The target is a WYL domain-containing protein from Bacillales, possibly a single domain of it. Its binding site is a patch of β-strands bordered by helical and loop residues.

Target sequence: MKRELIKICERQELAEMIYMRADGTLTKRRIQILAVCEDSFKAYCFFRRGNRTFTIDRVLSVQRVISRESWAI

Starting minibinder, 91 residues: GLSVKEVAEPLADHFLDLLEESKGKDVSKLIRKFLKYLRDVAKKGGISKKKLRRIGRIMLKRIKRKLKWDRKETEKFEKEFSSIAEEILSQ

Modelled complex:
């Protein structure tokens, strides 16, 4: 998981993740990763419109978002 | 909250990305590593084994639909995925 987050961060790509809150609630988050640390990462969360720190071992999946604008002319 | 399908589909797509990166090598090892990680995260959140089984079944269905492997290879993958999933959930 951490390696994938680092790649997305280095490429400055938009991502969507499935993230588990402490209470076990599964959420879908659109994020831009700002920094990746040992056990956590900081990202801008688009729905919360603010920076948040996330725990790496609560991420179930992550994928970069392919913008339609990147191929539309 | 997300539905089981809304969780399982991104998980399946993430697995397919990893399988593509490995060029289809060491599939059993990839399945085991992926499903152990999923179980470990789910335990921390109190997600039931029953819910994990439902997620796994939907993941497998989506993976099979998107794989471009022959019938024998797909059947081998399905048996292996299911066997490893039950082994991991029993731990």

All structures here, and the effects on binding inferred from them, are computed rather than measured.

At the start, binder helix 1 lays L11 on target L60 and S61, and its H14 hydrogen-bonds to target E4. On helix 2, L38 and V41 also cover target L60, while Y37 bonds to the backbone of target I56 and V59. Binder L2, V7 and I47 surround target L26.

Each mutant is compared with its parent, the best design so far. Residues belong to the binder unless marked as the target's.

## Mutant 1

Q: What do A12G in helix 1 and A42M in helix 2 do?

A: They give a predicted gain, and this mutant becomes the parent. Neither alanine has a lasting target contact, nor does G12, but M42 reaches target L26 and L60. Methionine plausibly fills hydrophobic space that alanine cannot, although the substitutions are not tested separately.

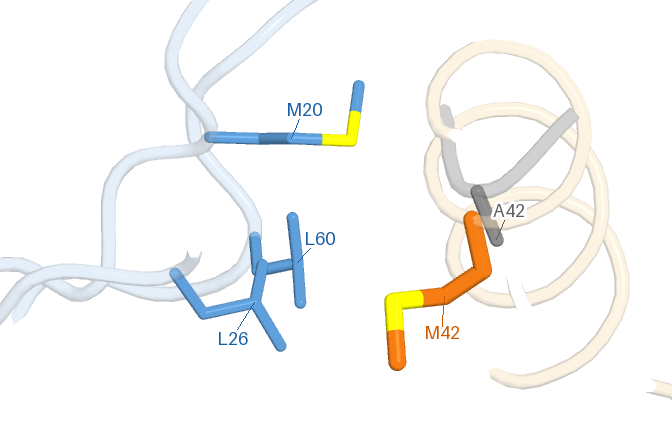
A42M beside target M20, L26 and L60, with the old side chain gray, the new one orange and target residues blue. These views use one predicted model apiece and draw its polar contacts as dashes; only those that persist from model to model count as bonds in the text.

## Mutant 2

Q: How does D17N in helix 1 fare with K44R in helix 2?

A: Predicted affinity is about unchanged, so the parent stays. N17 gives up the hydrogen bond to target Q63, and R44 trades a salt bridge with target D57 for a bond to its backbone. A new salt bridge from E21 to target K7 may help offset the losses.

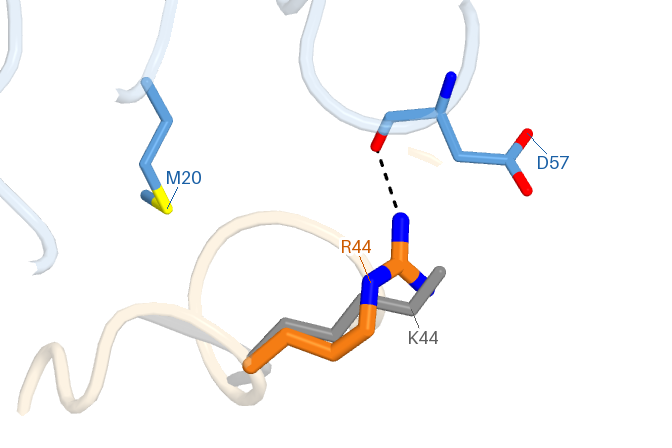
K44R with target M20 and D57.

## Mutant 3

Q: What follows from L18R in helix 1 and I47L in a loop?

A: The mutant underperforms in silico. L18 only grazes target E4, whereas R18 forms a salt bridge with it, and H14 loses its own bond there. Arginine may compete with histidine for the carboxylate. Position 47 stays peripheral, and L38 leaves target L60.

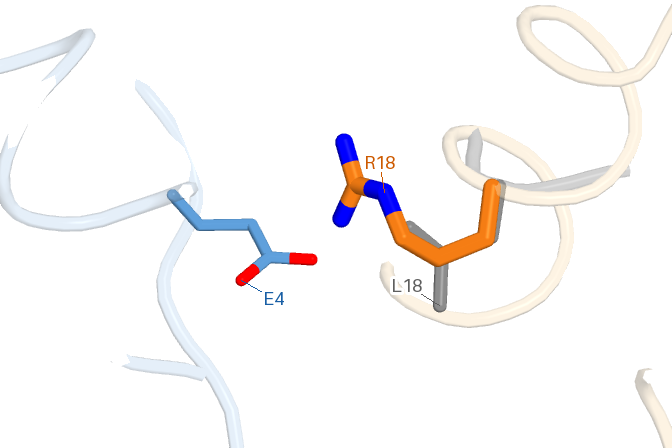
L18R with target E4.

## Mutant 4

Q: What if H14K in helix 1 accompanies K44R?

A: The predicted loss is large. The parent's H14 bonds to target E4 and rests on target S61 and Q63, but the mutant cannot be placed reliably. Since K44R is tolerated in mutant 2, losing the histidine is the likelier cause.

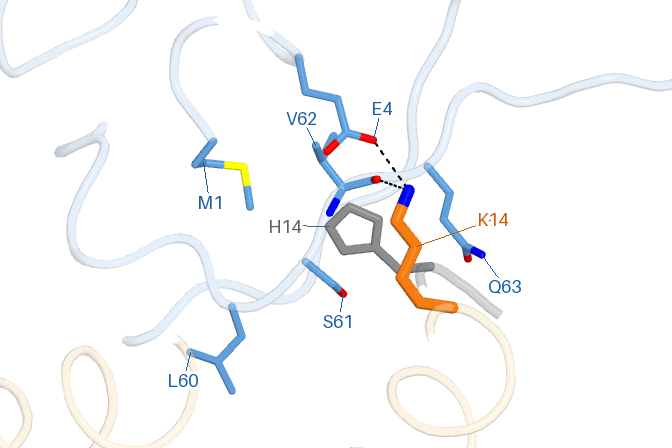
H14K near target E4, S61 and Q63.

## Mutant 5

Q: What is the effect of L11R in helix 1 with Y37M in helix 2?

A: Predicted affinity is far lower, and no dependable binding mode emerges. Arginine would bring charge where L11 meets hydrophobic target L60, and methionine cannot replace tyrosine's hydrogen bonds to the target backbone. Either could be responsible.

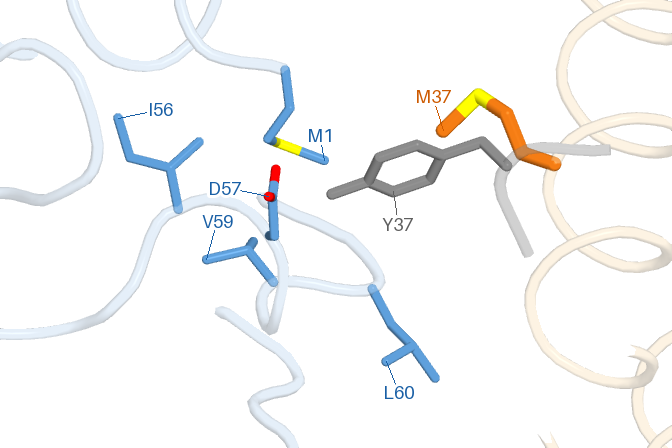
Y37M laid onto the parent's pose, near target M1, I56 and V59.

## Mutant 6

Q: How does the design respond to E6A and L18K, both in helix 1?

A: It underperforms by a wide margin in silico, with its position on the target uncertain. In the parent, E6 only brushes target I18, and L18 target E4, so the contacts do not explain the drop.

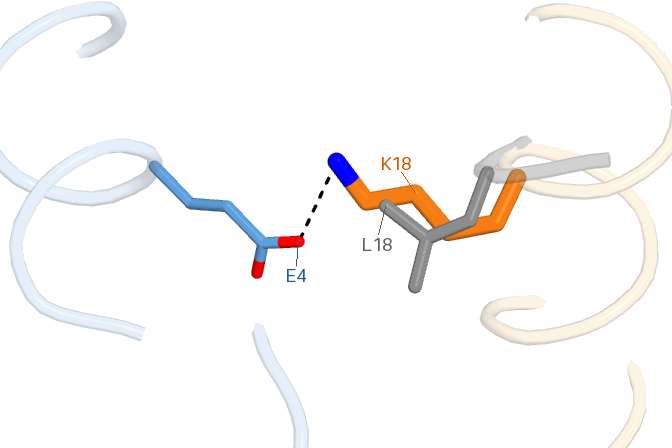
L18K with target E4.

## Mutant 7

Q: What happens when helix 1 takes L11I and H14F?

A: A large predicted loss follows, without a trustworthy model of the complex. Phenylalanine keeps a ring but lacks the nitrogens that let H14 bond to target E4. Isoleucine branches nearer the backbone than leucine and may fit target L60 differently.

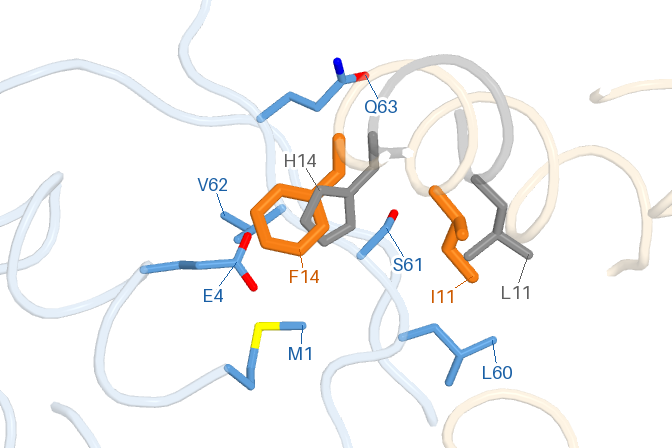
H14F and L11I laid onto the parent's pose, near target E4, L60 and S61.

## Mutant 8

Q: What do D13E and D17L do in helix 1?

A: They lower predicted affinity. Both original residues hydrogen-bond with target Q63, D13 by a backbone bond. E13 merely skims it and L17 makes no lasting contact, suggesting that this edge suits polar partners. The salt bridge from K44 to target D57 also disappears.

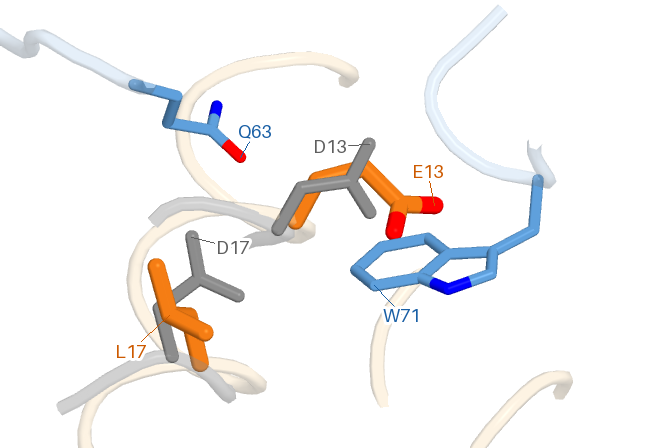
D13E and D17L with target Q63 and W71.

## Mutant 9

Q: How does E6Y in helix 1 fare with the loop substitution I47L?

A: The pair underperforms heavily in silico. Y6 gains packing against target K28, but position 47 loses its faint touch on target G24. Elsewhere, L2 loses contact with target I18 and its backbone bond to target L26, and V41 leaves target M20. These losses may outweigh the new contact.

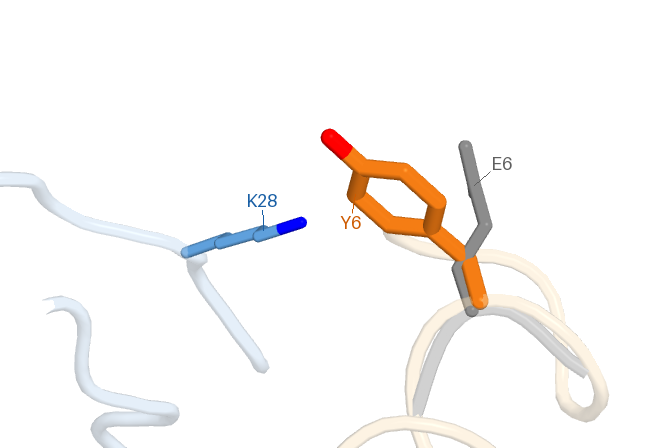
E6Y with target K28.

## Mutant 10

Q: What comes of pairing P10S with L18R in helix 1?

A: The result is a predicted loss. Serine keeps proline's contact with target I18, and R18 again pairs with target E4, but D13 and H14 lose their interactions with target Q63. In both R18 mutants, the added salt bridge comes with lost contacts nearby.

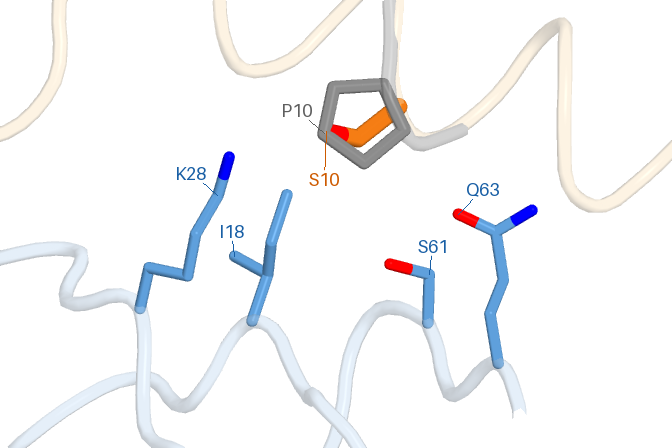
P10S near target I18, K28, S61 and Q63.

## Mutant 11

Q: What do Y37R and V41I do in helix 2?

A: Predicted affinity is higher, and both pass into the new parent. R37 preserves tyrosine's bonds to the backbone of target I56 and V59, as arginine is a good donor to carbonyls. I41 still covers target M20 and L60 and touches target D57 instead of R58. Its extra carbon may improve the fit, though neither substitution is isolated. K44 loses its salt bridge.

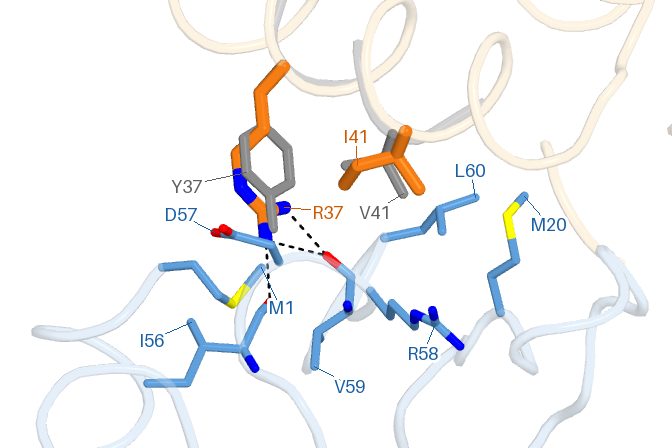
Y37R and V41I near target M20, I56, D57, V59 and L60.

## Mutant 12

Q: What if H14K is combined with I41V, restoring valine in helix 2?

A: This mutant underperforms in silico. K14 forms a salt bridge with target E4 and keeps a bond to the backbone of target V62, but loses histidine's packing on target M1 and S61. V41 no longer reaches target D57. Charge pairing apparently does not repay the lost packing.

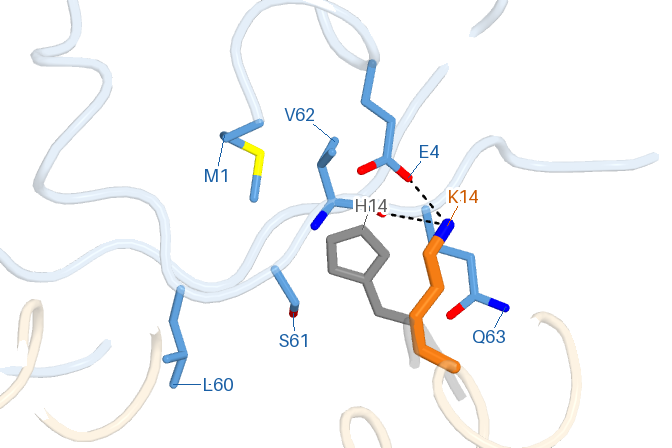
H14K near target M1, E4, S61 and V62.

## Mutant 13

Q: How do D13E and E21D, which preserve charge in helix 1, affect the design?

A: They bring a predicted loss. E13 engages target Q63 more closely than D13 does, but D21 loses the salt bridge to target K7. Aspartate is probably too short to span that gap.

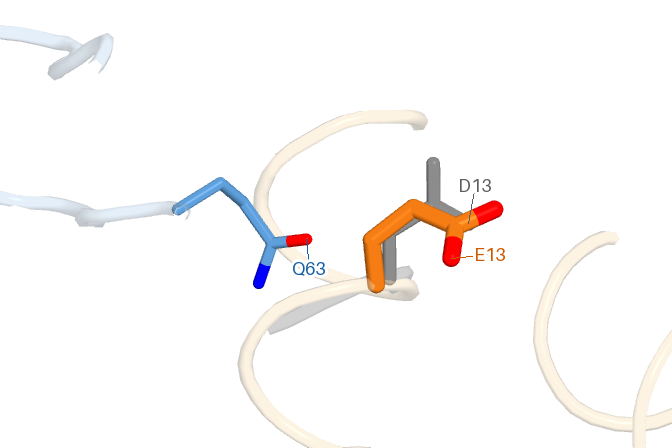
D13E with target Q63.

## Mutant 14

Q: What results from L11I with H14A?

A: Predicted affinity falls. I11 retains leucine's contacts with target L60 and S61. A14 touches target S61 and Q63 but loses the hydrogen bonds to target E4 and V62, a plausible cost. E21 also ends up near the like charge of target E4.

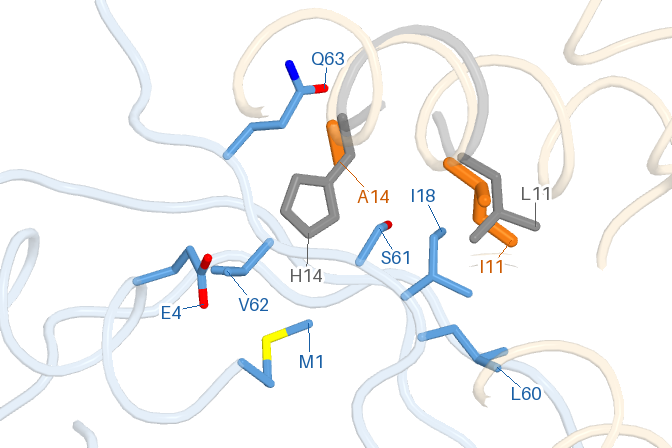
H14A and L11I near target E4, L60, S61, V62 and Q63.

## Mutant 15

Q: And if the same positions take L11Q and H14I?

A: The predicted loss is large, and the binder has no well-defined placement. Glutamine would set a polar amide against target L60, while isoleucine offers target E4 no hydrogen bond. Both may mismatch their surroundings.

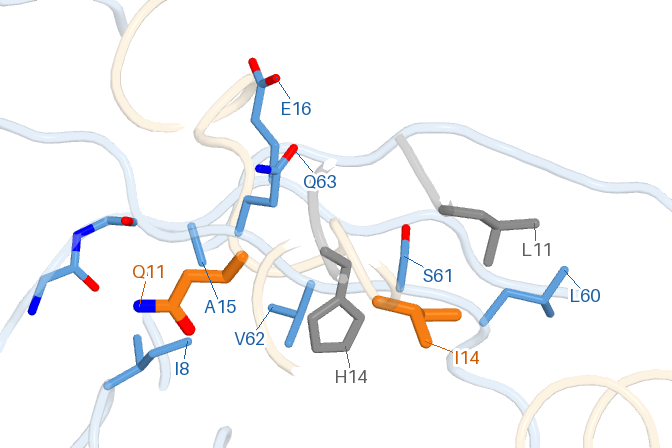
H14I and L11Q laid onto the parent's pose, with target residues including L60, S61, V62 and Q63.

## Mutant 16

Q: How does L11I fare alongside R37L in helix 2?

A: The mutant greatly underperforms in silico. I11 again holds its contacts, but L37 loses arginine's packing on target M1 and its bonds to the backbone of target I56 and V59. As in mutant 5, position 37 lacks a side-chain donor, which likely matters, although L11I may contribute.

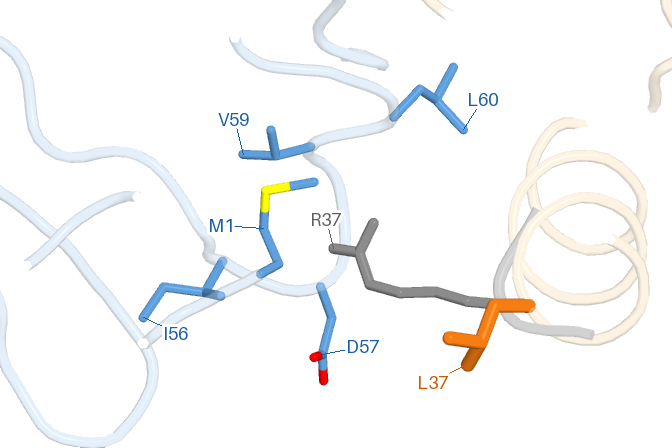
R37L near target M1, I56 and V59.

## Mutant 17

Q: What do E6F in helix 1 and M42N in helix 2 do?

A: Predicted affinity drops steeply, leaving the modelled arrangement unreliable. Short, polar asparagine seems a poor replacement for methionine against target L26 and L60. Yet every mutant that replaces E6 shows a large predicted loss, so this glutamate may matter despite its slight contact with target I18.

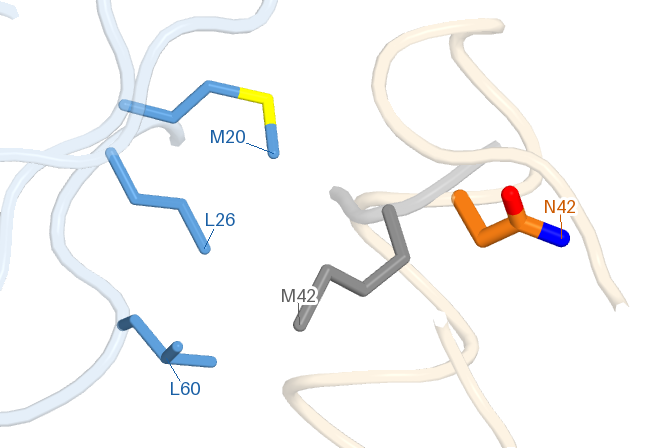
M42N with target M20, L26 and L60.

## Mutant 18

Q: What happens with F34Y and K44R, both in helix 2?

A: The mutant outperforms its parent in silico, and both substitutions are kept. Neither old residue has a stable target contact in that parent. Now Y34 lightly touches target L60 and S61, and R44 bonds to the backbone of target D57. Here that bond displaces no salt bridge, unlike in mutant 2, which may explain the difference, though Y34 could share the credit.

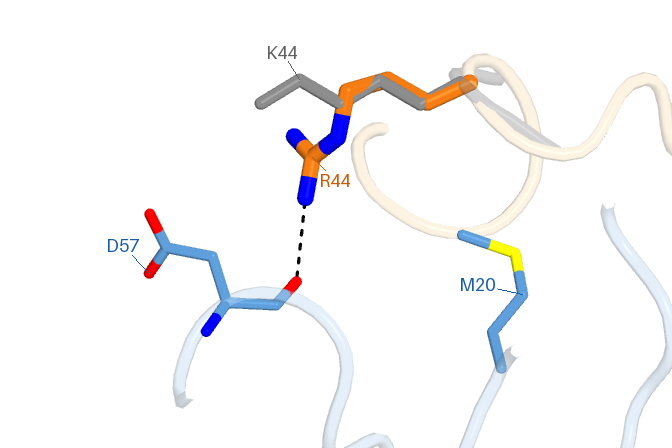
K44R with target M20 and D57.

## What the target wants

Mutant 18 is the best design overall, with far higher predicted affinity than the start and a confidently modelled interface. It carries A12G, F34Y, Y37R, V41I, A42M and K44R.

Final sequence: GLSVKEVAEPLGDHFLDLLEESKGKDVSKLIRKYLKRLRDIMKRGGISKKKLRRIGRIMLKRIKRKLKWDRKETEKFEKEFSSIAEEILSQ

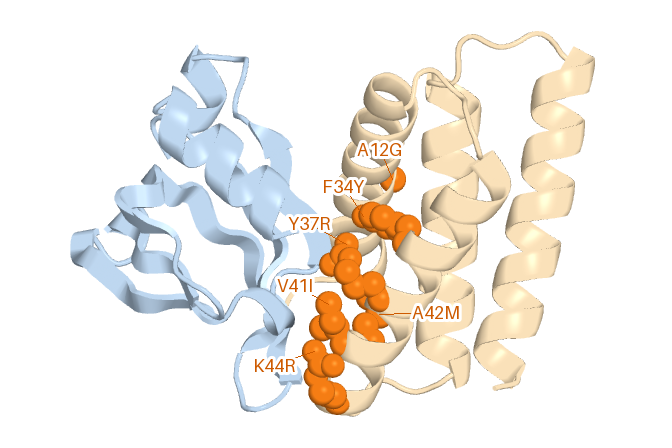
The final complex, with the target pale blue, the binder pale orange and side chains that differ from the start as orange spheres.

Because the substitutions come in pairs, preferences at single positions are inferences. The predictions favor a hydrophobic center, with L11, L38, I41 and M42 around target L60, and L2, V7 and I47 on target L26. Around it they favor polar groups with suitable reach: histidine at 14 to pack and to bond with target E4, aspartate at 17 for target Q63, a long donor such as arginine at 37 for the target backbone, and arginine at 44 for the backbone of target D57.

The predictions argue against polar side chains at 11 or 42, nonpolar ones at 17 or 37, positive charge at 18, a shorter acid at 21, and replacing E6 or H14. They also suggest that a new salt bridge is a poor trade when nearby packing and hydrogen bonds are lost with it.